Designing a nanobody against a death-on-curing family toxin

The target is a type II toxin-antitoxin system death-on-curing family toxin from a Chloroflexota bacterium.

Target sequence: MTPMRRFPSIETVIQVHADLISQFGGVPGIRDAEALESALLRPWVGDYDGIAAEAAALMEGLFHYRPFYDGNKRTATAIGEIFLQGNGYFIAVDDIFDAFYFFVQ

Starting nanobody, numbered sequentially along the chain: QVQLVESGGGLVQVGGSLRLSCVVSGSIFSISDVGWYRQAPGKRREMVADILPNGATIYAGSVKGRFTISRDNAKKTSYLQMNNVKPEDTGVYYCRLTKKPSYWGQGTQVTVSS

Here is the predicted structure of the unmutated complex.
């Protein structure tokens, strides 16, 4: 019944976060595992119509629910891009960090 | 009572350019994503570009660097600039407002010839 979307796994999100912390610094680790699960389920269980709305829902959850101690903004941005690219789409910006401001209100 | 009208389709040579327009009646335009979709014969309708109310843009990989989506909220119009067109760009192009329910235009034919 669900669309043929490819969603990033929780393991992928955790690894991407760890990589970003290693690269940019900050306190590693999951602050709230239930918040992380809720953020990843948001585009799946929510009533979102279209891949852009699904990406925004995913990014907003990862940013606003604060599942990690640090790096939630960078992780949200990276995971939003991975989600779009995994489904054959991309955000047209030179700096992926700037893409965050297009999706998250 | 929301209506979308595409225009600007036609015949274009391989490597050429074409600009499609989608004029929307209704105030919902400024708070909606505008998507451009295309459908080739025997294929599923696919999104080629989407532009959010705040101006963010998303593209299919197949049109990377060749298509540019834009919107003019004052004119309630979205544009799809198609550059360096290829034969695989041939199809009926539709604009869509992504809301519940979604609103679709009637489509405009684009034919790329060699």
């Amino acid at each position: 019944m669900t669309p043929m979307r490819r969603f990033p796994s929780i393991e992928t999100v955790i690894q991407v976060h760890a990589d970003l912390i290693s690269q940019f610094g900050g306190v590693p680790g999951i602050r709230d595992a239930e918040a992380l699960e809720s953020a990843l389920l948001r585009p799946w269980v929510g009533d979102y119509d279209g891949i852009a709305a699904e990406a925004a829902a995913l990014m907003e959850g990862l940013f606003h629910y604060r599942p990690f101690y640090d790096g939630n903004k960078r992780t949200a941005t990276a995971i939003g891009e991975i989600f779009l690219q995994g489904n054959g789409y991309f955000i047209a910006v030179d700096d992926i960090f700037d893409a965050f401001y297009f999706f998250v209100q | 009572q929301v209506q979308l009208v595409e225009s600007g389709g036609g015949l274009v040579q391989v490597g050429g350019s074409l600009r499609l327009s989608c004029v929307v009646s209704g105030s919902i335009f400024s708070i909606s994503d505008v998507g451009w979709y295309r459908q080739a014969p025997g294929k599923r309708r696919e999104m080629v570009a989407d532009i959010l109310p705040n101006g963010a843009t998303i593209y299919a990989g197949s049109v990377k660097g060749r298509f540019t989506i834009s919107r003019d909220n004052a004119k309630k119009t979205s544009y799809l600039q198609m550059n360096n067109v290829k034969p695989e760009d041939t199809g009926v192009y539709y604009c869509r407002l992504t809301k519940k329910p979604s609103y679709w235009g009637q489509g405009t034919q684009v034919t790329v010839s060699s």

All structures here are predicted, and the binding outcomes are computed from them rather than measured.

The first mutant changes the binder's Tyr59 to Leu and Arg96 to Lys. Tyr59, in CDR2, makes a backbone hydrogen bond with target Phe90 and rests against Phe90 and Ala92, while Arg96, in CDR3, forms a salt bridge with target Asp49. The mutant is predicted to bind better and becomes the incumbent. Leu59 keeps both interactions with Phe90, and Lys96 keeps the salt bridge, though binder Asn54 loses contact with target Phe102. The contacts do not explain the gain.

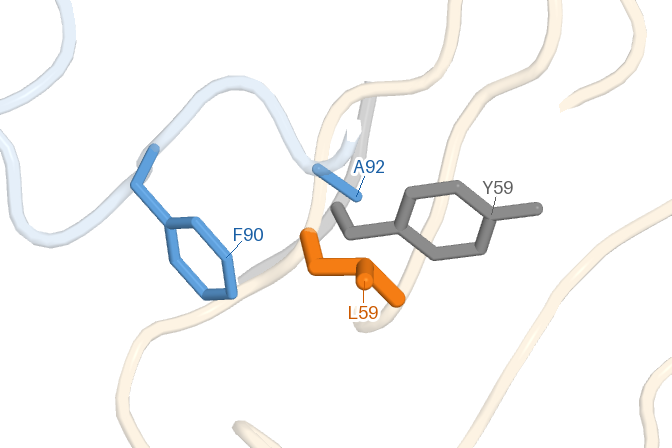
Tyr59 to Leu beside target Phe90 and Ala92, with the old side chain gray, the new one orange and the target blue. These views use one predicted model apiece and draw its polar contacts as dashes; the description keeps to bonds found in a majority of the models.

The next mutant changes Asp33 to Leu in CDR1 and Ile58 to Met in CDR2. Asp33 grazes target Ala52, and Ile58 sits against target Ala52 and Tyr89. Predicted affinity is far lower, and the complex cannot be modelled reliably. Either new side chain may have the wrong shape for this nonpolar surface.

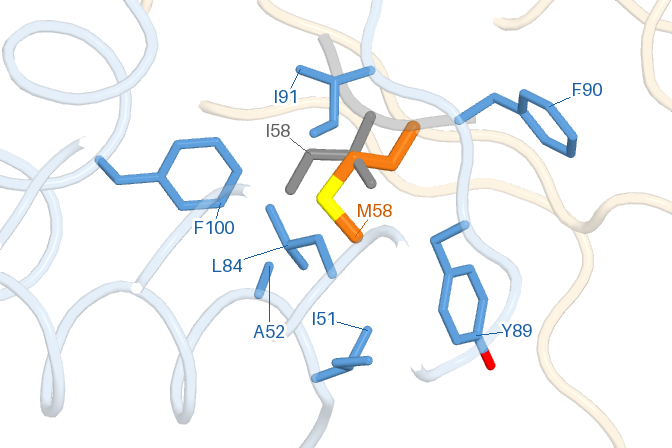
Ile58 to Met among target residues including Ala52, Tyr89 and Ile91.

Asp33 to Ile is paired with Lys99 to Gly. Asp33 again just reaches target Ala52, and Lys99, in CDR3, has no lasting contact. This mutant ranks higher, and both replacements join the incumbent. Ile33 nestles against target Ala52 and Phe103, while Gly99 stays clear of the target. Trading a charge for a hydrophobic group beside these nonpolar residues plausibly helps, although Gly99 may contribute.

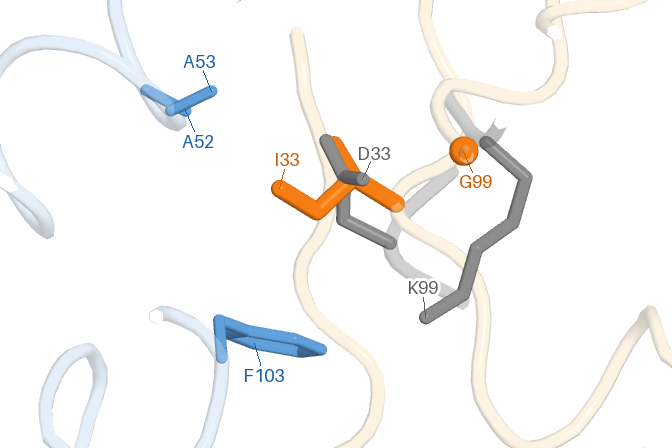
Asp33 to Ile and Lys99 to Gly, with target Ala52, Ala53 and Phe103.

In CDR2, Asp50 to Trp comes with Pro53 to Ala. Asp50 brushes target Ile51 and Ala52, and Pro53 lies against target Phe103. The predicted effect is strongly negative, with no dependable binding arrangement. Tryptophan may be too large for the space, and losing proline may loosen the loop.

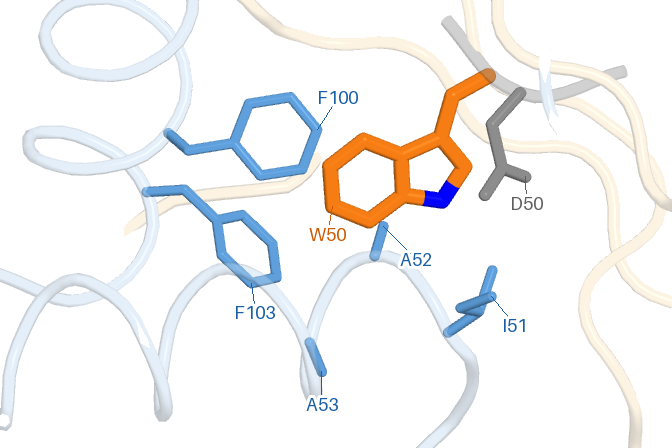
Asp50 to Trp near target Ile51, Ala52 and Phe103.

Another mutant combines Thr57 to Asp in CDR2 with Thr98 to Ser in CDR3. Thr57 shares a backbone hydrogen bond with target Ala92, and Thr98 lightly contacts target Asp49. It scores far below the incumbent, and its placement on the target is uncertain. Threonine favors an extended backbone more than aspartate does, so the pairing with Ala92 may suffer, but Ser98 could also be responsible.

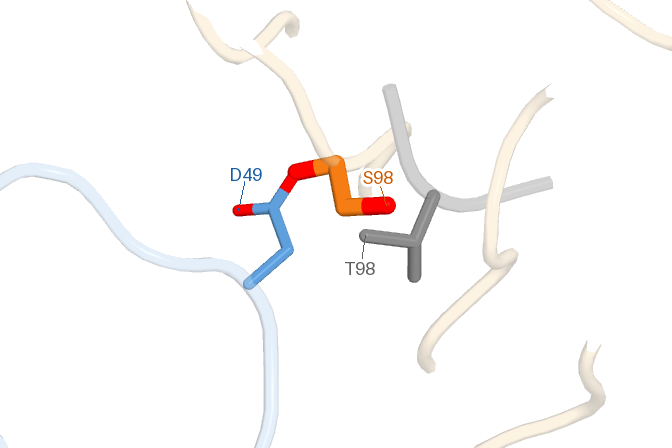
Thr98 to Ser beside target Asp49.

Ile33 to Gly and Ile58 to Ala shorten side chains that meet the target. Ile33 touches target Ala52 and Phe103, and Ile58 touches target Ala52, Tyr89 and Ile91. The mutant is predicted to bind much worse, and no trustworthy complex emerges. The likely cost is the loss of hydrophobic bulk around Ala52.

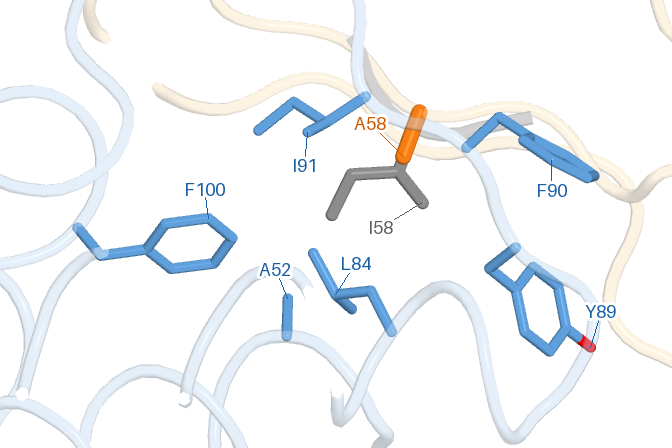
Ile58 to Ala, laid onto the incumbent's pose, with target Ala52, Tyr89 and Ile91.

Asn54 to Gly is tested alone. In the incumbent, this CDR2 asparagine leans on target Ala99. Predicted affinity is about the same, and the incumbent stays. Gly54 makes no persistent contact, which suggests that the asparagine's contact adds little.

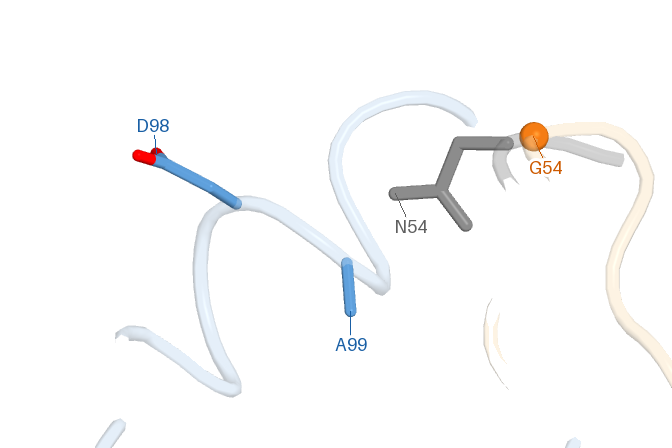
Asn54 to Gly near target Asp98 and Ala99.

Pro53 to Ala now appears with Leu59 to Tyr, the starting residue. Pro53 meets target Phe103, and Leu59 is hydrogen bonded through its backbone to target Phe90. This mutant ranks lower. Ala53 no longer holds Phe103, while Tyr59 retains the backbone bond. The lost proline contact is a reasonable explanation, though tyrosine may also suit position 59 less well than leucine.

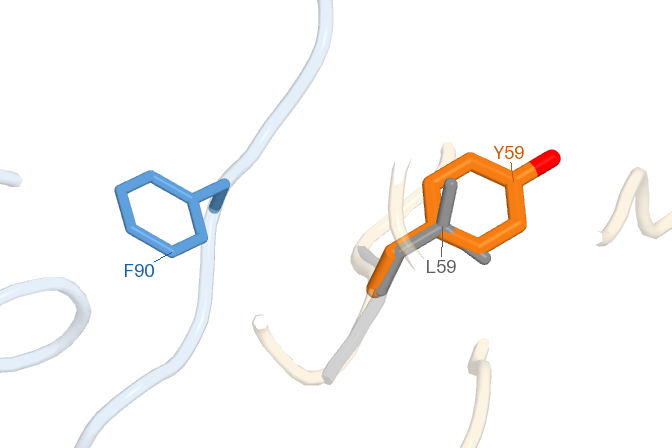
Leu59 to Tyr beside target Phe90.

The following mutant changes Leu52 to Lys in CDR2 and Ser102 to Asp in CDR3. Leu52 rests on target Ala99 and Phe100, and Ser102 hydrogen bonds to target Asp49. Predicted affinity falls sharply, and the model finds no convincing way to dock the nanobody. Both charges look poorly placed: lysine would face a hydrophobic patch, and aspartate another acid.

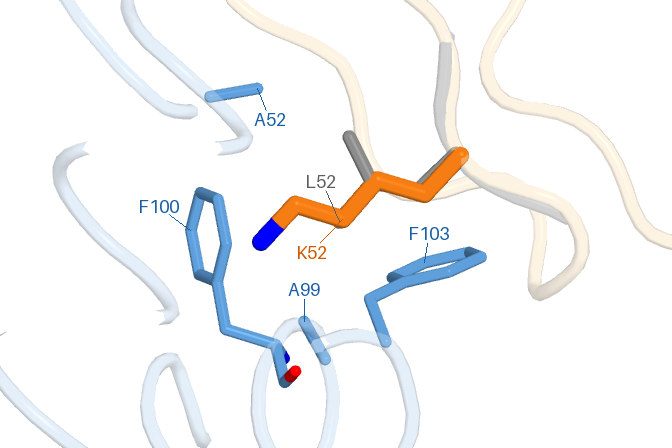
Leu52 to Lys, laid onto the incumbent's pose, with target Ala99, Phe100 and Phe103.

Leu52 to Asn is combined with Leu59 to Lys. The old leucines supply, respectively, the contact with target Ala99 and Phe100 and the backbone bond to target Phe90. The mutant scores far below the incumbent. Asn52 hydrogen bonds to the backbone of target Ala99 and touches Phe102 and Phe103 instead of Phe100, while Lys59 keeps its bond and lies along Phe90. Neighboring CDR2 contacts rearrange, and binder Met47, in the framework, loses target Ile51. A new hydrogen bond may be poor compensation for leucine's hydrophobic fit.

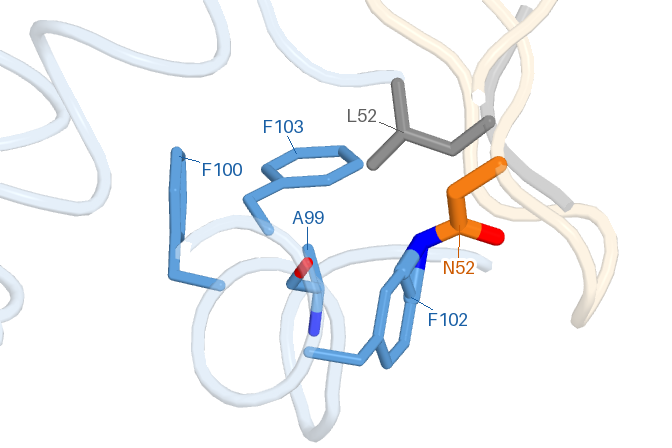
Leu52 to Asn among target Ala99, Phe100, Phe102 and Phe103.

Leu52 to Phe and Ile58 to Met keep both positions hydrophobic. Leu52 contacts target Ala99 and Phe100, and Ile58 contacts target Ala52, Tyr89 and Ile91. The predicted effect is large and negative. Phe52 keeps the same partners, Met58 exchanges Ile91 for target Leu84, and binder Met47 again loses target Ile51. Shape seems to matter as well as hydrophobicity. Met58 also features in the earlier Leu33 mutant, so it is a suspect in both.

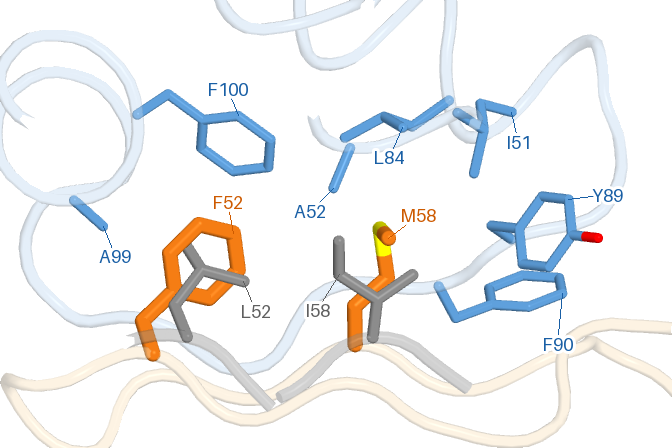
Ile58 to Met and Leu52 to Phe, with target Ala52, Leu84, Tyr89, Ala99 and Phe100.

Next come Pro53 to Tyr and Thr98 to Ser. Pro53 sits against target Phe103, and Thr98 skims target Asp49. The mutant ranks much lower. Tyr53 reaches target Phe102 as well as Phe103, and Ser98 still skims Asp49, so lost contacts cannot account for the drop. Proline may be needed to shape the loop, or threonine to support CDR3.

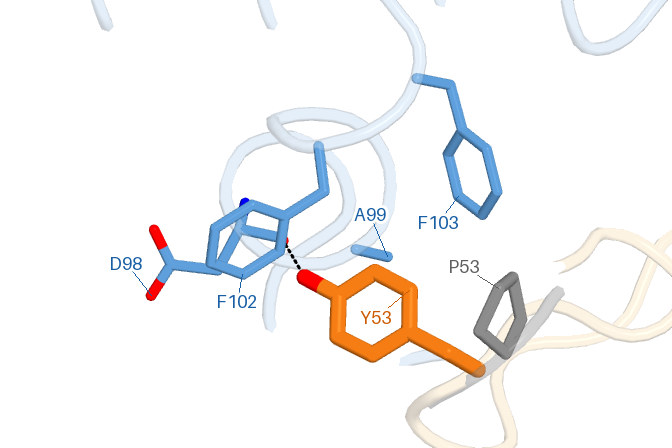
Pro53 to Tyr beside target Phe102 and Phe103.

Ile31 to Leu, in CDR1, accompanies Leu59 to Lys. Ile31 only grazes target Phe103, and Leu59 makes its backbone bond to target Phe90. This mutant is predicted to bind worse. Leu31 has no stable contact, Lys59 preserves the bond, and binder Ile58 picks up target Leu84. These small shifts leave the cause unclear.

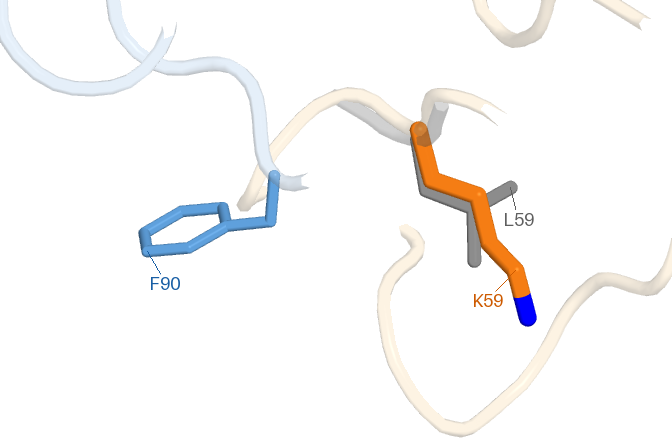
Leu59 to Lys beside target Phe90.

Ile31 to Thr is then made alone, at the same marginal contact with target Phe103. Predicted affinity is higher, and this mutant becomes the incumbent. Thr31 makes no regular contact with the target, so the gain belongs to this replacement but has no direct explanation at the interface. A small polar residue may simply suit this part of the loop.

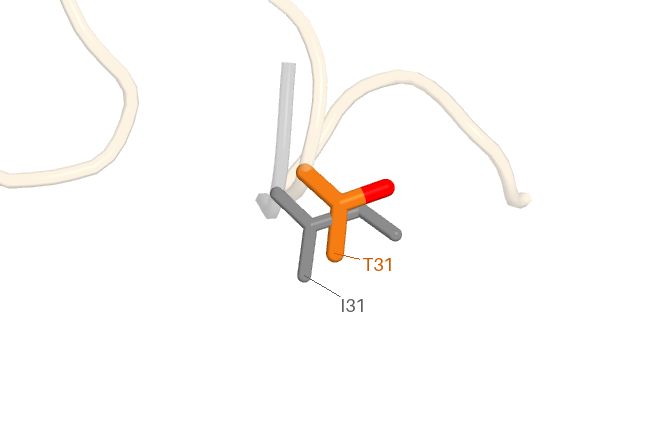
Ile31 to Thr, with no target residue close enough to be drawn.

Asn54 to Arg is paired with Leu59 to Pro. In the current incumbent, Asn54 hydrogen bonds to the backbone of target Ala99, and Leu59 to that of target Phe90. The mutant scores well below it. Arg54 moves onto target Phe102, and although Pro59 retains a backbone bond to Phe90, the nanobody shifts and its Met47 loses a hydrogen bond to target Tyr89. Proline may distort the strand, or arginine's bulk may displace the loop.

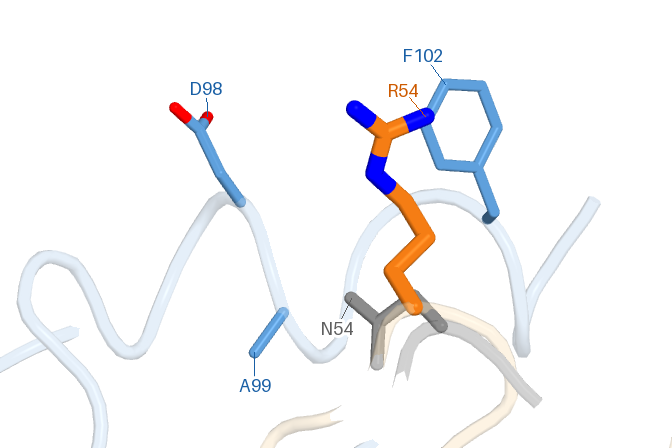
Asn54 to Arg near target Asp98, Ala99 and Phe102.

Ala56 to Ser adds a hydroxyl to a CDR2 residue in slight contact with target Val93 and Ala99. Predicted affinity is much lower. Ser56 has the same faint contacts, so they do not explain the loss. One possibility is that the hydroxyl is shielded from water between nonpolar groups without gaining a hydrogen bond partner.

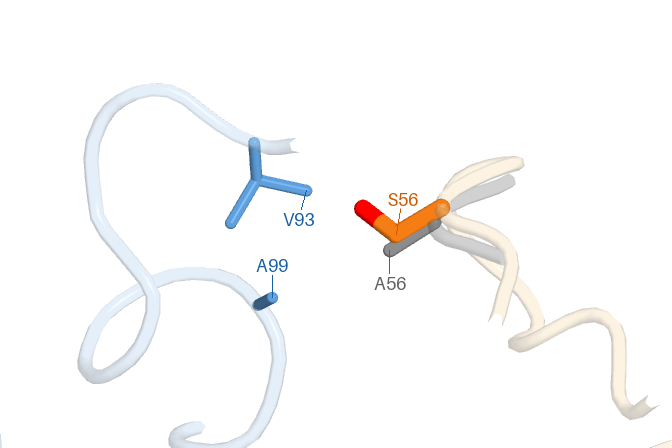
Ala56 to Ser beside target Val93 and Ala99.

Ile33 to Ala comes with Asp50 to Thr. Ile33 now rests on target Phe103, and Asp50 brushes target Ile51 and Ala52. The mutant is predicted to bind far worse. Ala33 still reaches Phe103, Thr50 has no consistent contact, and binder Leu52 and Ala56 gain contacts with target Phe103 and Val93, respectively. Alanine may fill the space less well than isoleucine, or Asp50 may have a structural role that its contacts do not reveal.

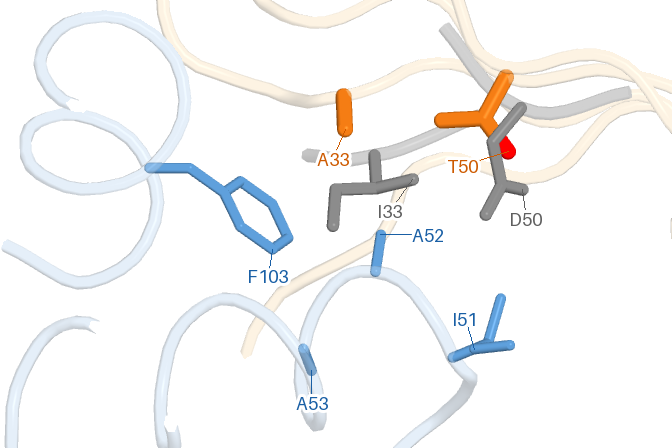
Ile33 to Ala and Asp50 to Thr, with target Ile51, Ala52 and Phe103.

The best design carries Ile31 to Thr, Asp33 to Ile, Tyr59 to Leu, Arg96 to Lys and Lys99 to Gly. It ranks far higher than the starting nanobody, and its interface is predicted with confidence.

Final sequence: QVQLVESGGGLVQVGGSLRLSCVVSGSIFSTSIVGWYRQAPGKRREMVADILPNGATILAGSVKGRFTISRDNAKKTSYLQMNNVKPEDTGVYYCKLTGKPSYWGQGTQVTVSS

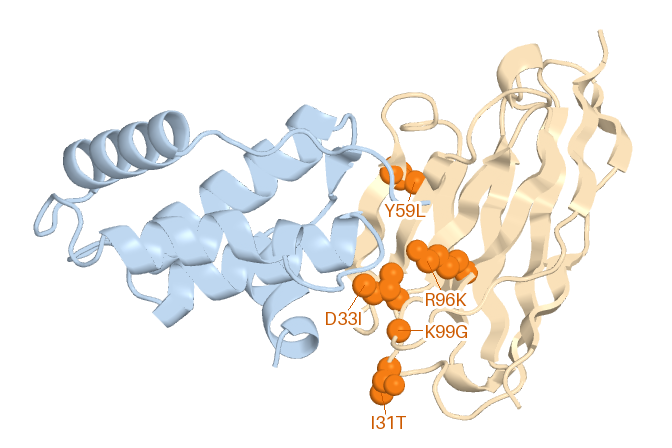
The final complex, with the target pale blue, the binder pale orange and the side chains that differ from the start as orange spheres.

The predictions favor a binder that pairs its backbone with the target's strand and fits hydrophobic side chains closely beside it. Binder Thr57, Leu59 and Gly61 hydrogen bond to the backbones of target Ala92, Phe90 and Gly88, supported by framework Met47 and Ala60 at target Tyr89 and Lys64 at target Phe90. The favored hydrophobic residues are Ile58 against target Ala52, Tyr89 and Ile91, Leu52 against target Ala99 and Phe100, and Ile33 against target Phe103. Target Asp49 is best met by a positive charge and a neutral hydrogen bond donor, here Lys96 and Ser102.

On the binder, the predictions also favor threonine at position 31 and alanine at 56, where even serine is costly, while position 54 tolerates glycine. They argue for keeping Asp50, Pro53 and Thr98, and against shrinking or reshaping the hydrophobic side chains, putting polar groups at 52, placing an acid near target Asp49, or introducing proline into the paired strand. These last preferences are less certain, because they rest on replacements made in pairs.